Student: The target is a DOMON-like domain-containing protein from Pseudomonadota: MPAPRVHSFALTPHPATPSRAVRAVGGRVSPVPGGMLVTYVLEGDLDRVRVPETKAPGFADDLWRHTCCEAFVAVRGEPGYCEFNFSPSGEWAVYRFKRPRERQDLDAGCDREALDPHVTVCRSGDRLELDAVMRLDRLSPGCLGAHVRLGLSAVVEDRDGALSYWALRHPLDAPDFHHPEAFALELDEVRD

The starting binder is an antibody Fv, numbered sequentially along each chain: VH: QVQLVQSGAEVKKPGSSVKVSCKASGGRINNDYISWVRQAPGQGLEWMGGIFPAPGKANYAQKFQGRVTITADESTSTAYMELSSLRSEDTAVYYCARSEVGHGGGPFEVWGQGTTVTVSS VL: QSVLTQPPSVSEAPRQRVTISCSGSSSNIEYELVNWYQQLPGKAPKLLIYYNNQRPSGVSDRFSGSKSGTSASLAISGLQSEDEADYYCAAGDDSPTSVVFGGGTQLTVL

How does it sit on the target?

Tutor: All structures and binding changes here are computational predictions, not observations. Heavy-chain N31 hydrogen-bonds to the target backbone at G161 and L163, heavy-chain E100 forms a salt bridge with target R65, and heavy-chain F52 lies against target A16, D173 and A174. Light-chain L33, Y51, N52 and Q54 gather around target R101 and E102.

Student: How would you sum up heavy-chain N31→I, F52→I and P55→F with light-chain Y51→Q?

Tutor: A large predicted decline. Isoleucine cannot make N31's side-chain hydrogen bonds, and the other substitutions alter residues touching target A16 and R101. No reliable pose emerges, so the cause is unresolved. The starting design remains our reference.

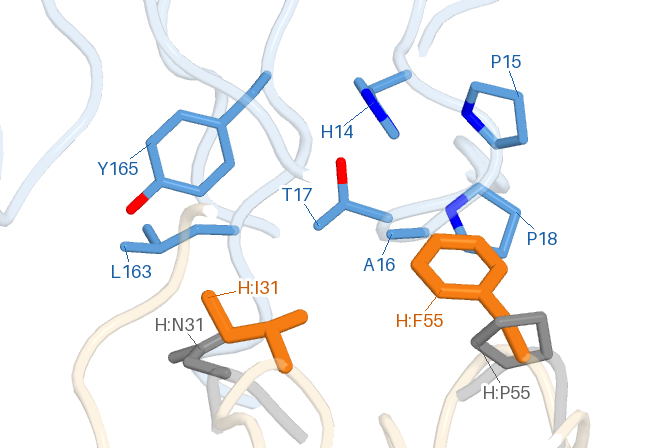
Heavy-chain P55→F and N31→I are overlaid on the earlier pose near target A16 and L163, with old side chains gray, new ones orange and target residues blue. These views use one predicted model apiece and draw its polar contacts as dashes; the text counts only contacts that most of the models share.

Student: Is light-chain D94→L expected to enhance or reduce affinity?

Tutor: It is expected to reduce it. Neither side chain at this CDR-L3 position keeps contact with the target, so the contacts don't explain the drop.

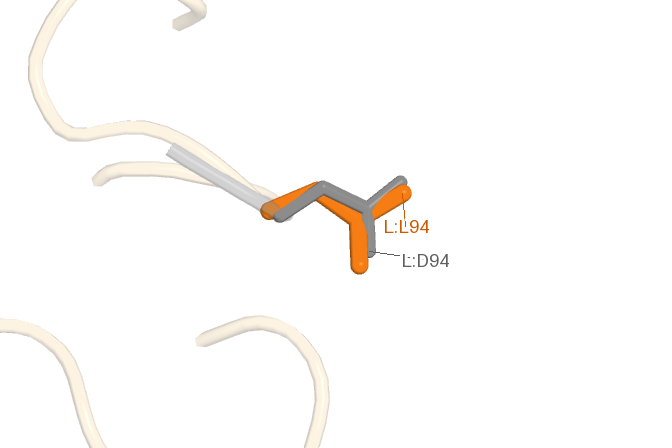
Light-chain D94→L is shown, with no target residue close enough to draw.

Student: Where does heavy-chain N31→H, G104→E and G105→S with light-chain N52→I land relative to the reference?

Tutor: Far below it, in the prediction. In the reference, heavy-chain N31 and G104 hydrogen-bond to the target backbone, and light-chain N52 to target E102. Several bonds may suffer together, but the variant's placement is too uncertain to tell.

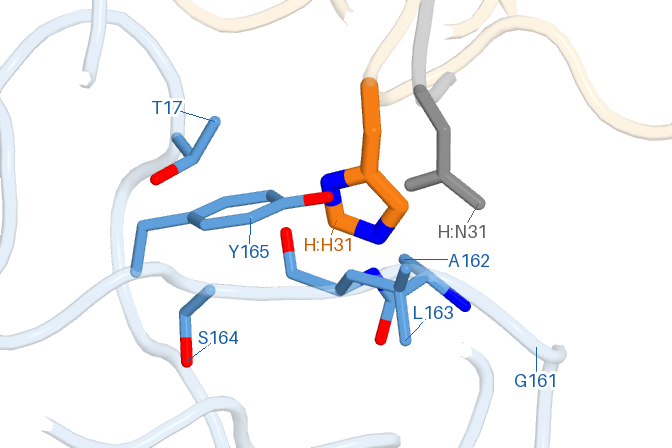
Heavy-chain N31→H is overlaid on the earlier pose near target G161, A162 and L163.

Student: What happens to complex formation with heavy-chain A54→L and G104→L plus light-chain L33→N and N52→R?

Tutor: It is predicted to be strongly disfavoured. The original residues meet target P18, P175, R101 and E102, respectively, while their replacements cannot be placed reliably. Leucine might crowd the close backbone approach that glycine allows in CDR-H3, though that substitution isn't isolated.

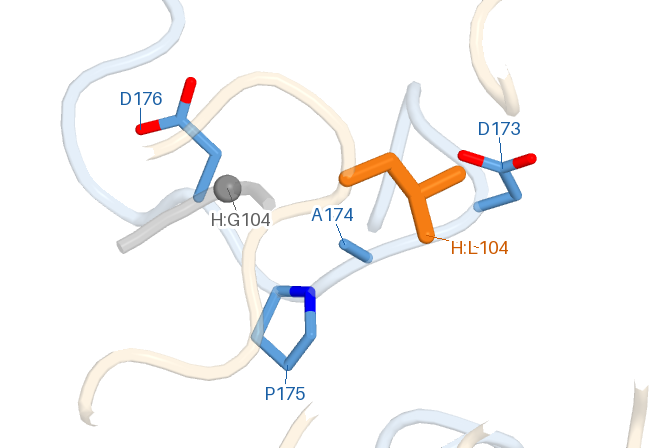
Heavy-chain G104→L is overlaid on the earlier pose near target A174 and P175.

Student: Briefly, what is the binding consequence of heavy-chain N59→D, G102→F and G104→K with light-chain L33→T?

Tutor: A steep predicted decline, with no dependable pose. Both glycines make backbone hydrogen bonds, to target R101 and P175, and larger residues could reshape their loop. The new aspartate might also repel target D173, which N59 grazes.

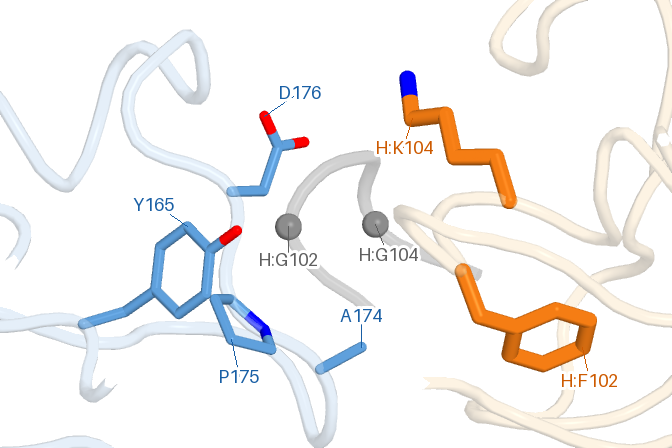
Heavy-chain G104→K and G102→F are overlaid on the earlier pose near target Y165 and P175.

Student: Should light-chain T97→I raise or lower affinity?

Tutor: It is expected to lower it sharply. This CDR-L3 threonine hydrogen-bonds to target D173. Isoleucine still touches D173 but has no hydroxyl, and the bond from light-chain N52 to target E102 also disappears. Nonpolar contact seems a poor replacement beside this carboxylate.

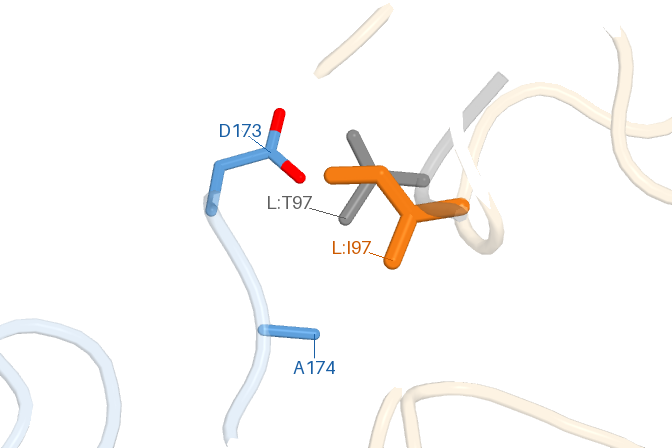
Light-chain T97→I appears beside target D173 and A174.

Student: Where does heavy-chain N30→M land against the reference?

Tutor: Above it, by prediction, and it becomes the new reference. Both side chains at this CDR-H1 position rest against target A162. Methionine may suit that small nonpolar neighbour better, though the contacts show no clear difference.

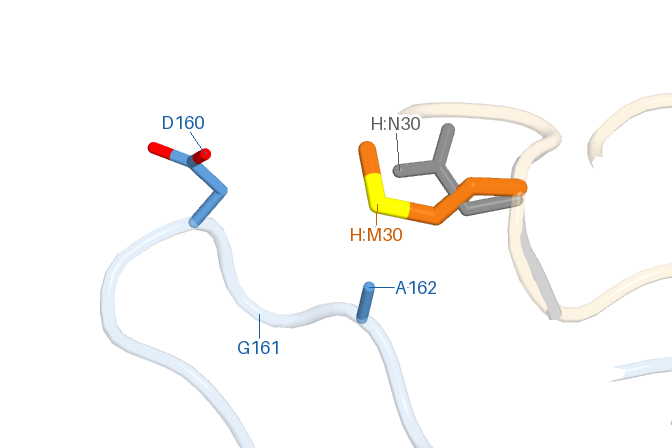
Heavy-chain N30→M appears beside target D160, G161 and A162.

Student: Predict complex formation for heavy-chain N31→Y and E100→D with light-chain L33→I and S95→R.

Tutor: It is predicted to be heavily disfavoured. The substitutions put at risk N31's hydrogen bonds, E100's reach to target R65, and S95's hydrogen bond to target D173. Without a trustworthy pose, the new contacts are unknown.

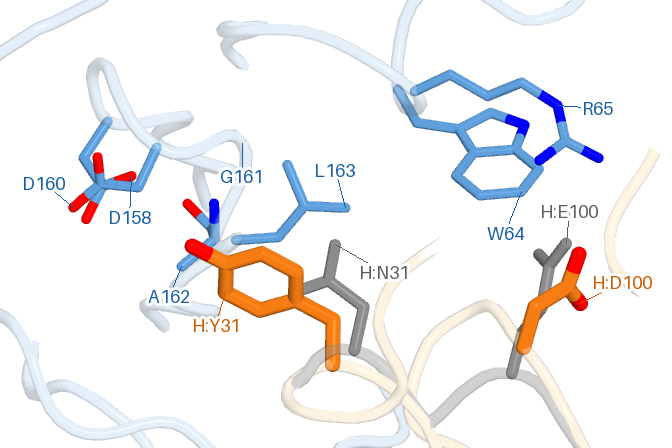
Heavy-chain N31→Y and E100→D are overlaid on the earlier pose near target R65, G161 and L163.

Student: How would you describe heavy-chain N31→W, A54→K and H103→D with light-chain Y51→D?

Tutor: As a major predicted decline, with no settled placement. It removes the H103 ring from target W64 and the Y51 ring from target R101, and puts bulk where N31 bonds to the target backbone. Any of these could contribute.

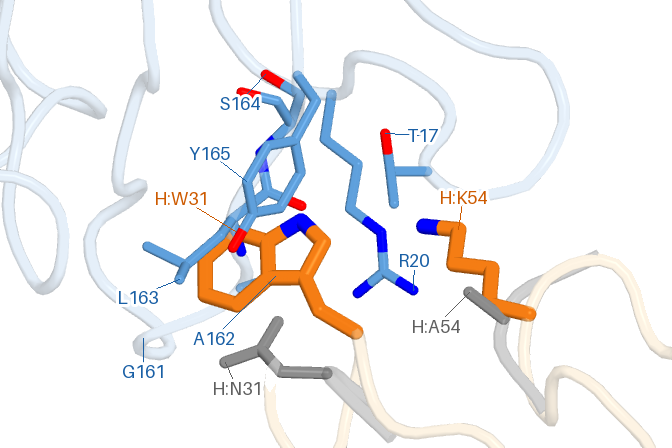
Heavy-chain N31→W and A54→K are overlaid on the earlier pose near target T17, R20 and L163.

Student: Is light-chain Y51→L alone likely to be enhancing or reducing?

Tutor: It is expected to be strongly reducing. This CDR-L2 tyrosine lies against target R101, whereas the leucine variant has no reliable pose. A flat aromatic face probably supports arginine in a way that a branched side chain cannot.

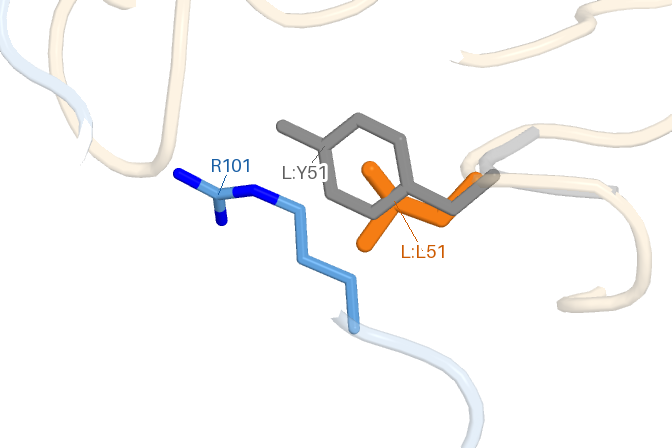
Light-chain Y51→L is overlaid on the earlier pose beside target R101.

Student: How does heavy-chain A54→P compare with the reference?

Tutor: It is predicted to fall far below it. This CDR-H2 alanine sits against target P18, while proline only brushes target A16 and R20. Light-chain Q54 gains a hydrogen bond to the backbone of target R101, apparently without compensating.

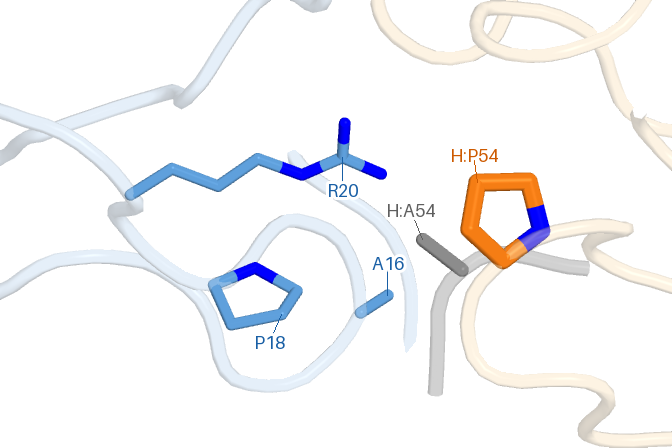
Heavy-chain A54→P appears with target A16, P18 and R20.

Student: What does heavy-chain E100→Y do to complex formation?

Tutor: It is predicted to disfavour it greatly. Tyrosine cannot reproduce this CDR-H3 glutamate's salt bridge with target R65. The pose is uncertain, so both lost charge and added bulk remain possible causes.

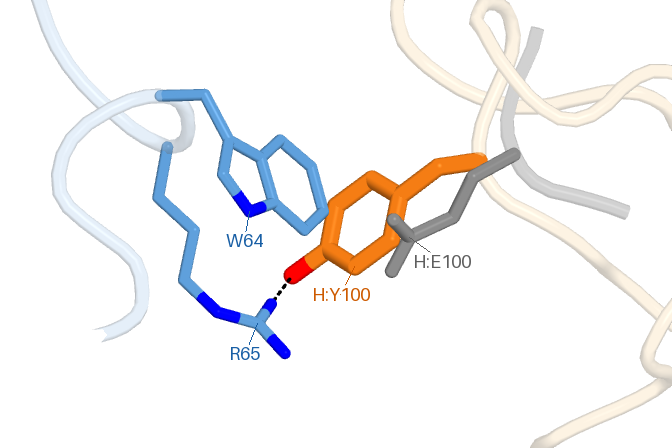
Heavy-chain E100→Y appears beside target W64 and R65.

Student: What comes of heavy-chain G102→H, H103→R and G105→Y with light-chain E32→D?

Tutor: Improvement, as predicted, and this variant becomes the reference. Where heavy-chain G102 only skims the surface, histidine nestles among target W64, Y165 and F177 and hydrogen-bonds to target E70. Heavy-chain R103 keeps the contact with target W64 and adds a salt bridge to target D62, despite the like charge of target R65 nearby. Both new residues bond through their backbones to target R101.

Heavy-chain Y105 turns a faint contact with target A174 into a firm one and hydrogen-bonds to the backbone of target P175. Light-chain D32 grazes target R99, where glutamate has no steady partner.

The pose shifts too. Heavy-chain K57 gains a salt bridge with target D173, while heavy-chain F52, A54 and E74 lose contacts with target A16, P18 and R20, respectively. The fuller CDR-H3 interface plausibly drives the gain, but no single substitution can take the credit.

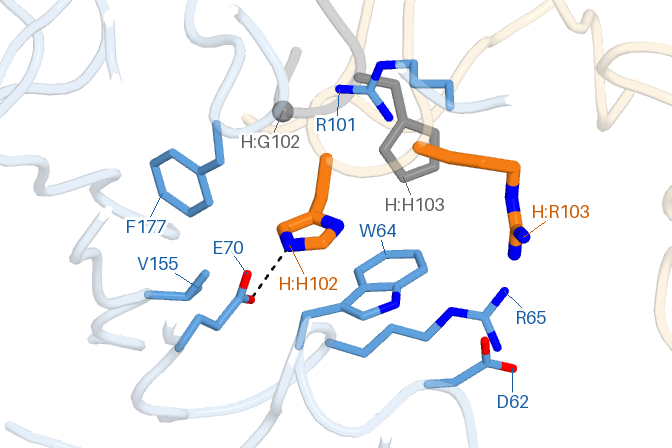
Heavy-chain G102→H and H103→R appear among target D62, W64, R65, E70 and F177.

Student: On this reference, is heavy-chain A54→P expected to enhance or reduce affinity?

Tutor: It is expected to enhance it, and it is carried forward. Alanine and proline both just brush target A16, but heavy-chain F52 gains contacts with target A16, T17 and P175. The shifted pose may explain the reversal: there is no longer a contact with target P18 to lose, and proline may now steady the loop carrying F52.

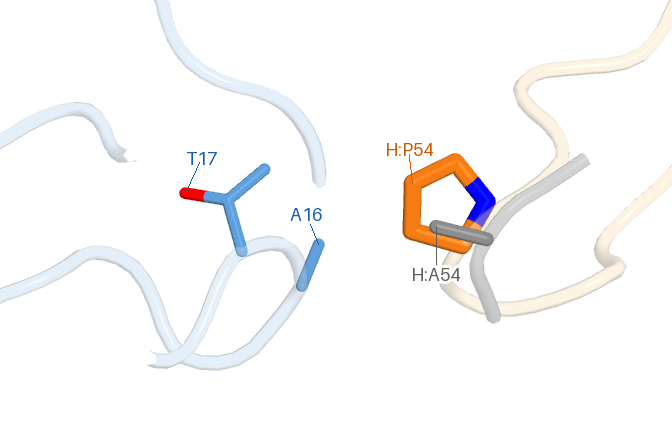
Heavy-chain A54→P appears beside target A16 and T17.

Student: Where does heavy-chain E100→I land?

Tutor: Below the reference, in the prediction. Isoleucine keeps the contact with target W64 but loses the salt bridge to target R65. Together with the tyrosine variant, this suggests that the charge matters.

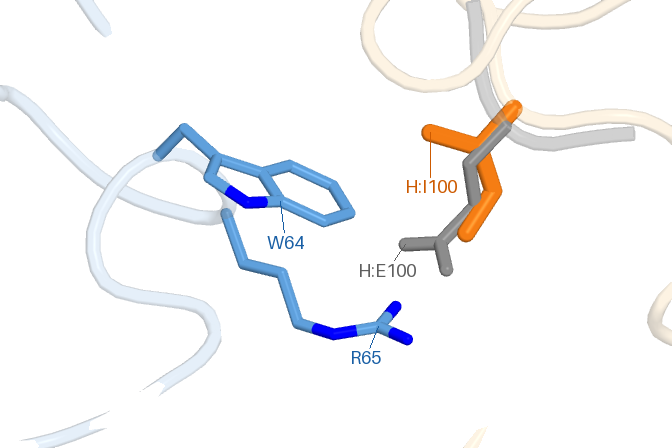
Heavy-chain E100→I appears beside target W64 and R65.

Student: How does complex formation respond to heavy-chain V101→M and G104→Y with light-chain L33→D and N53→R?

Tutor: It is predicted to be strongly disfavoured. V101 fits against target Y165 and P175, and L33 against target R101 and E102, while the other two make only glancing contact. Crowding or repulsion from target E102 is conceivable, but there is no dependable pose to check.

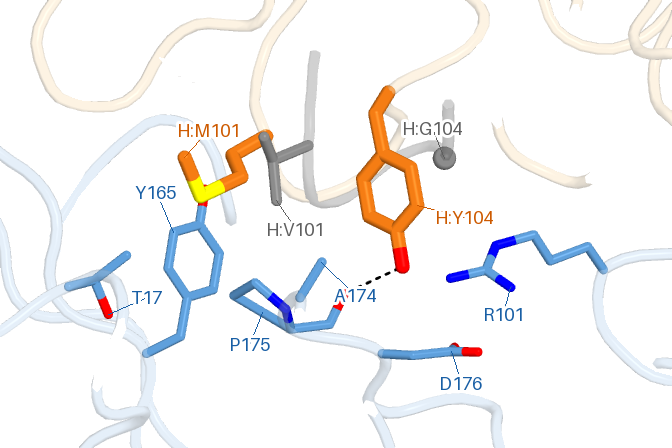
Heavy-chain V101→M and G104→Y are overlaid on the earlier pose near target R101, Y165 and P175.

Student: And the binding consequence of light-chain N28→D?

Tutor: Essentially none is predicted, so the reference stays. Neither residue at this CDR-L1 position steadily touches the target. Light-chain Y31 gains contact with target R99, without evident benefit.

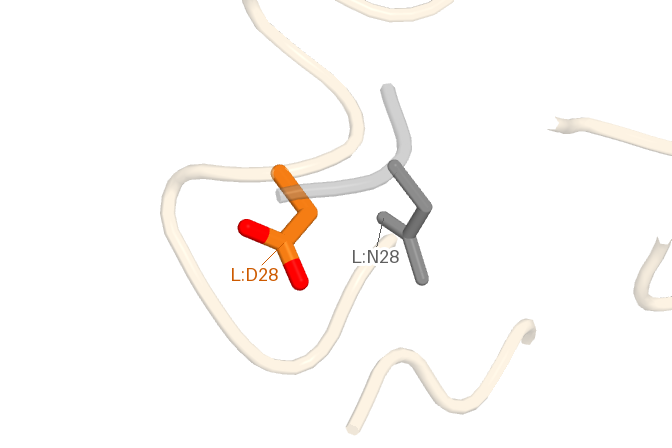
Light-chain N28→D is shown with the old binder overlaid on the new pose and no target residue close enough to draw.

Student: Which design is best overall?

Tutor: The one carrying heavy-chain N30→M, A54→P, G102→H, H103→R and G105→Y with light-chain E32→D. It is predicted to bind far better than the start, with a confidently modelled interface: VH: QVQLVQSGAEVKKPGSSVKVSCKASGGRIMNDYISWVRQAPGQGLEWMGGIFPPPGKANYAQKFQGRVTITADESTSTAYMELSSLRSEDTAVYYCARSEVHRGYGPFEVWGQGTTVTVSS VL: QSVLTQPPSVSEAPRQRVTISCSGSSSNIEYDLVNWYQQLPGKAPKLLIYYNNQRPSGVSDRFSGSKSGTSASLAISGLQSEDEADYYCAAGDDSPTSVVFGGGTQLTVL

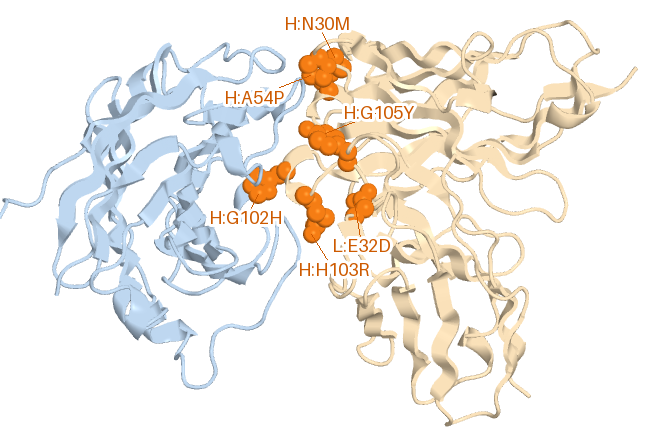
The whole final complex shows the target in pale blue, the binder in pale orange and the side chains that differ from the start as orange spheres.

Student: So what does this target want from a binder?

Tutor: The predictions favour a CDR-H3 that combines ring contacts with polar pairing. That means an acidic heavy-chain E100 facing target R65 and, supported only as a group, heavy-chain H102 among the target's aromatics and E70, heavy-chain R103 at target D62, and heavy-chain Y105 at target A174 and P175. Around that core, they favour aromatic light-chain Y51 against target R101, hydrogen-bonding light-chain T97 at target D173, and nonpolar heavy-chain M30 at target A162. Heavy-chain P54 helps only with the remodelled CDR-H3, apparently by seating the F52 ring.

They argue against removing the charge of heavy-chain E100, the ring of light-chain Y51 or the hydroxyl of light-chain T97, and against leucine in place of light-chain D94. Keeping heavy-chain N31 and G104 and light-chain L33 also looks prudent, although the variants that fare badly without them all carry other substitutions too.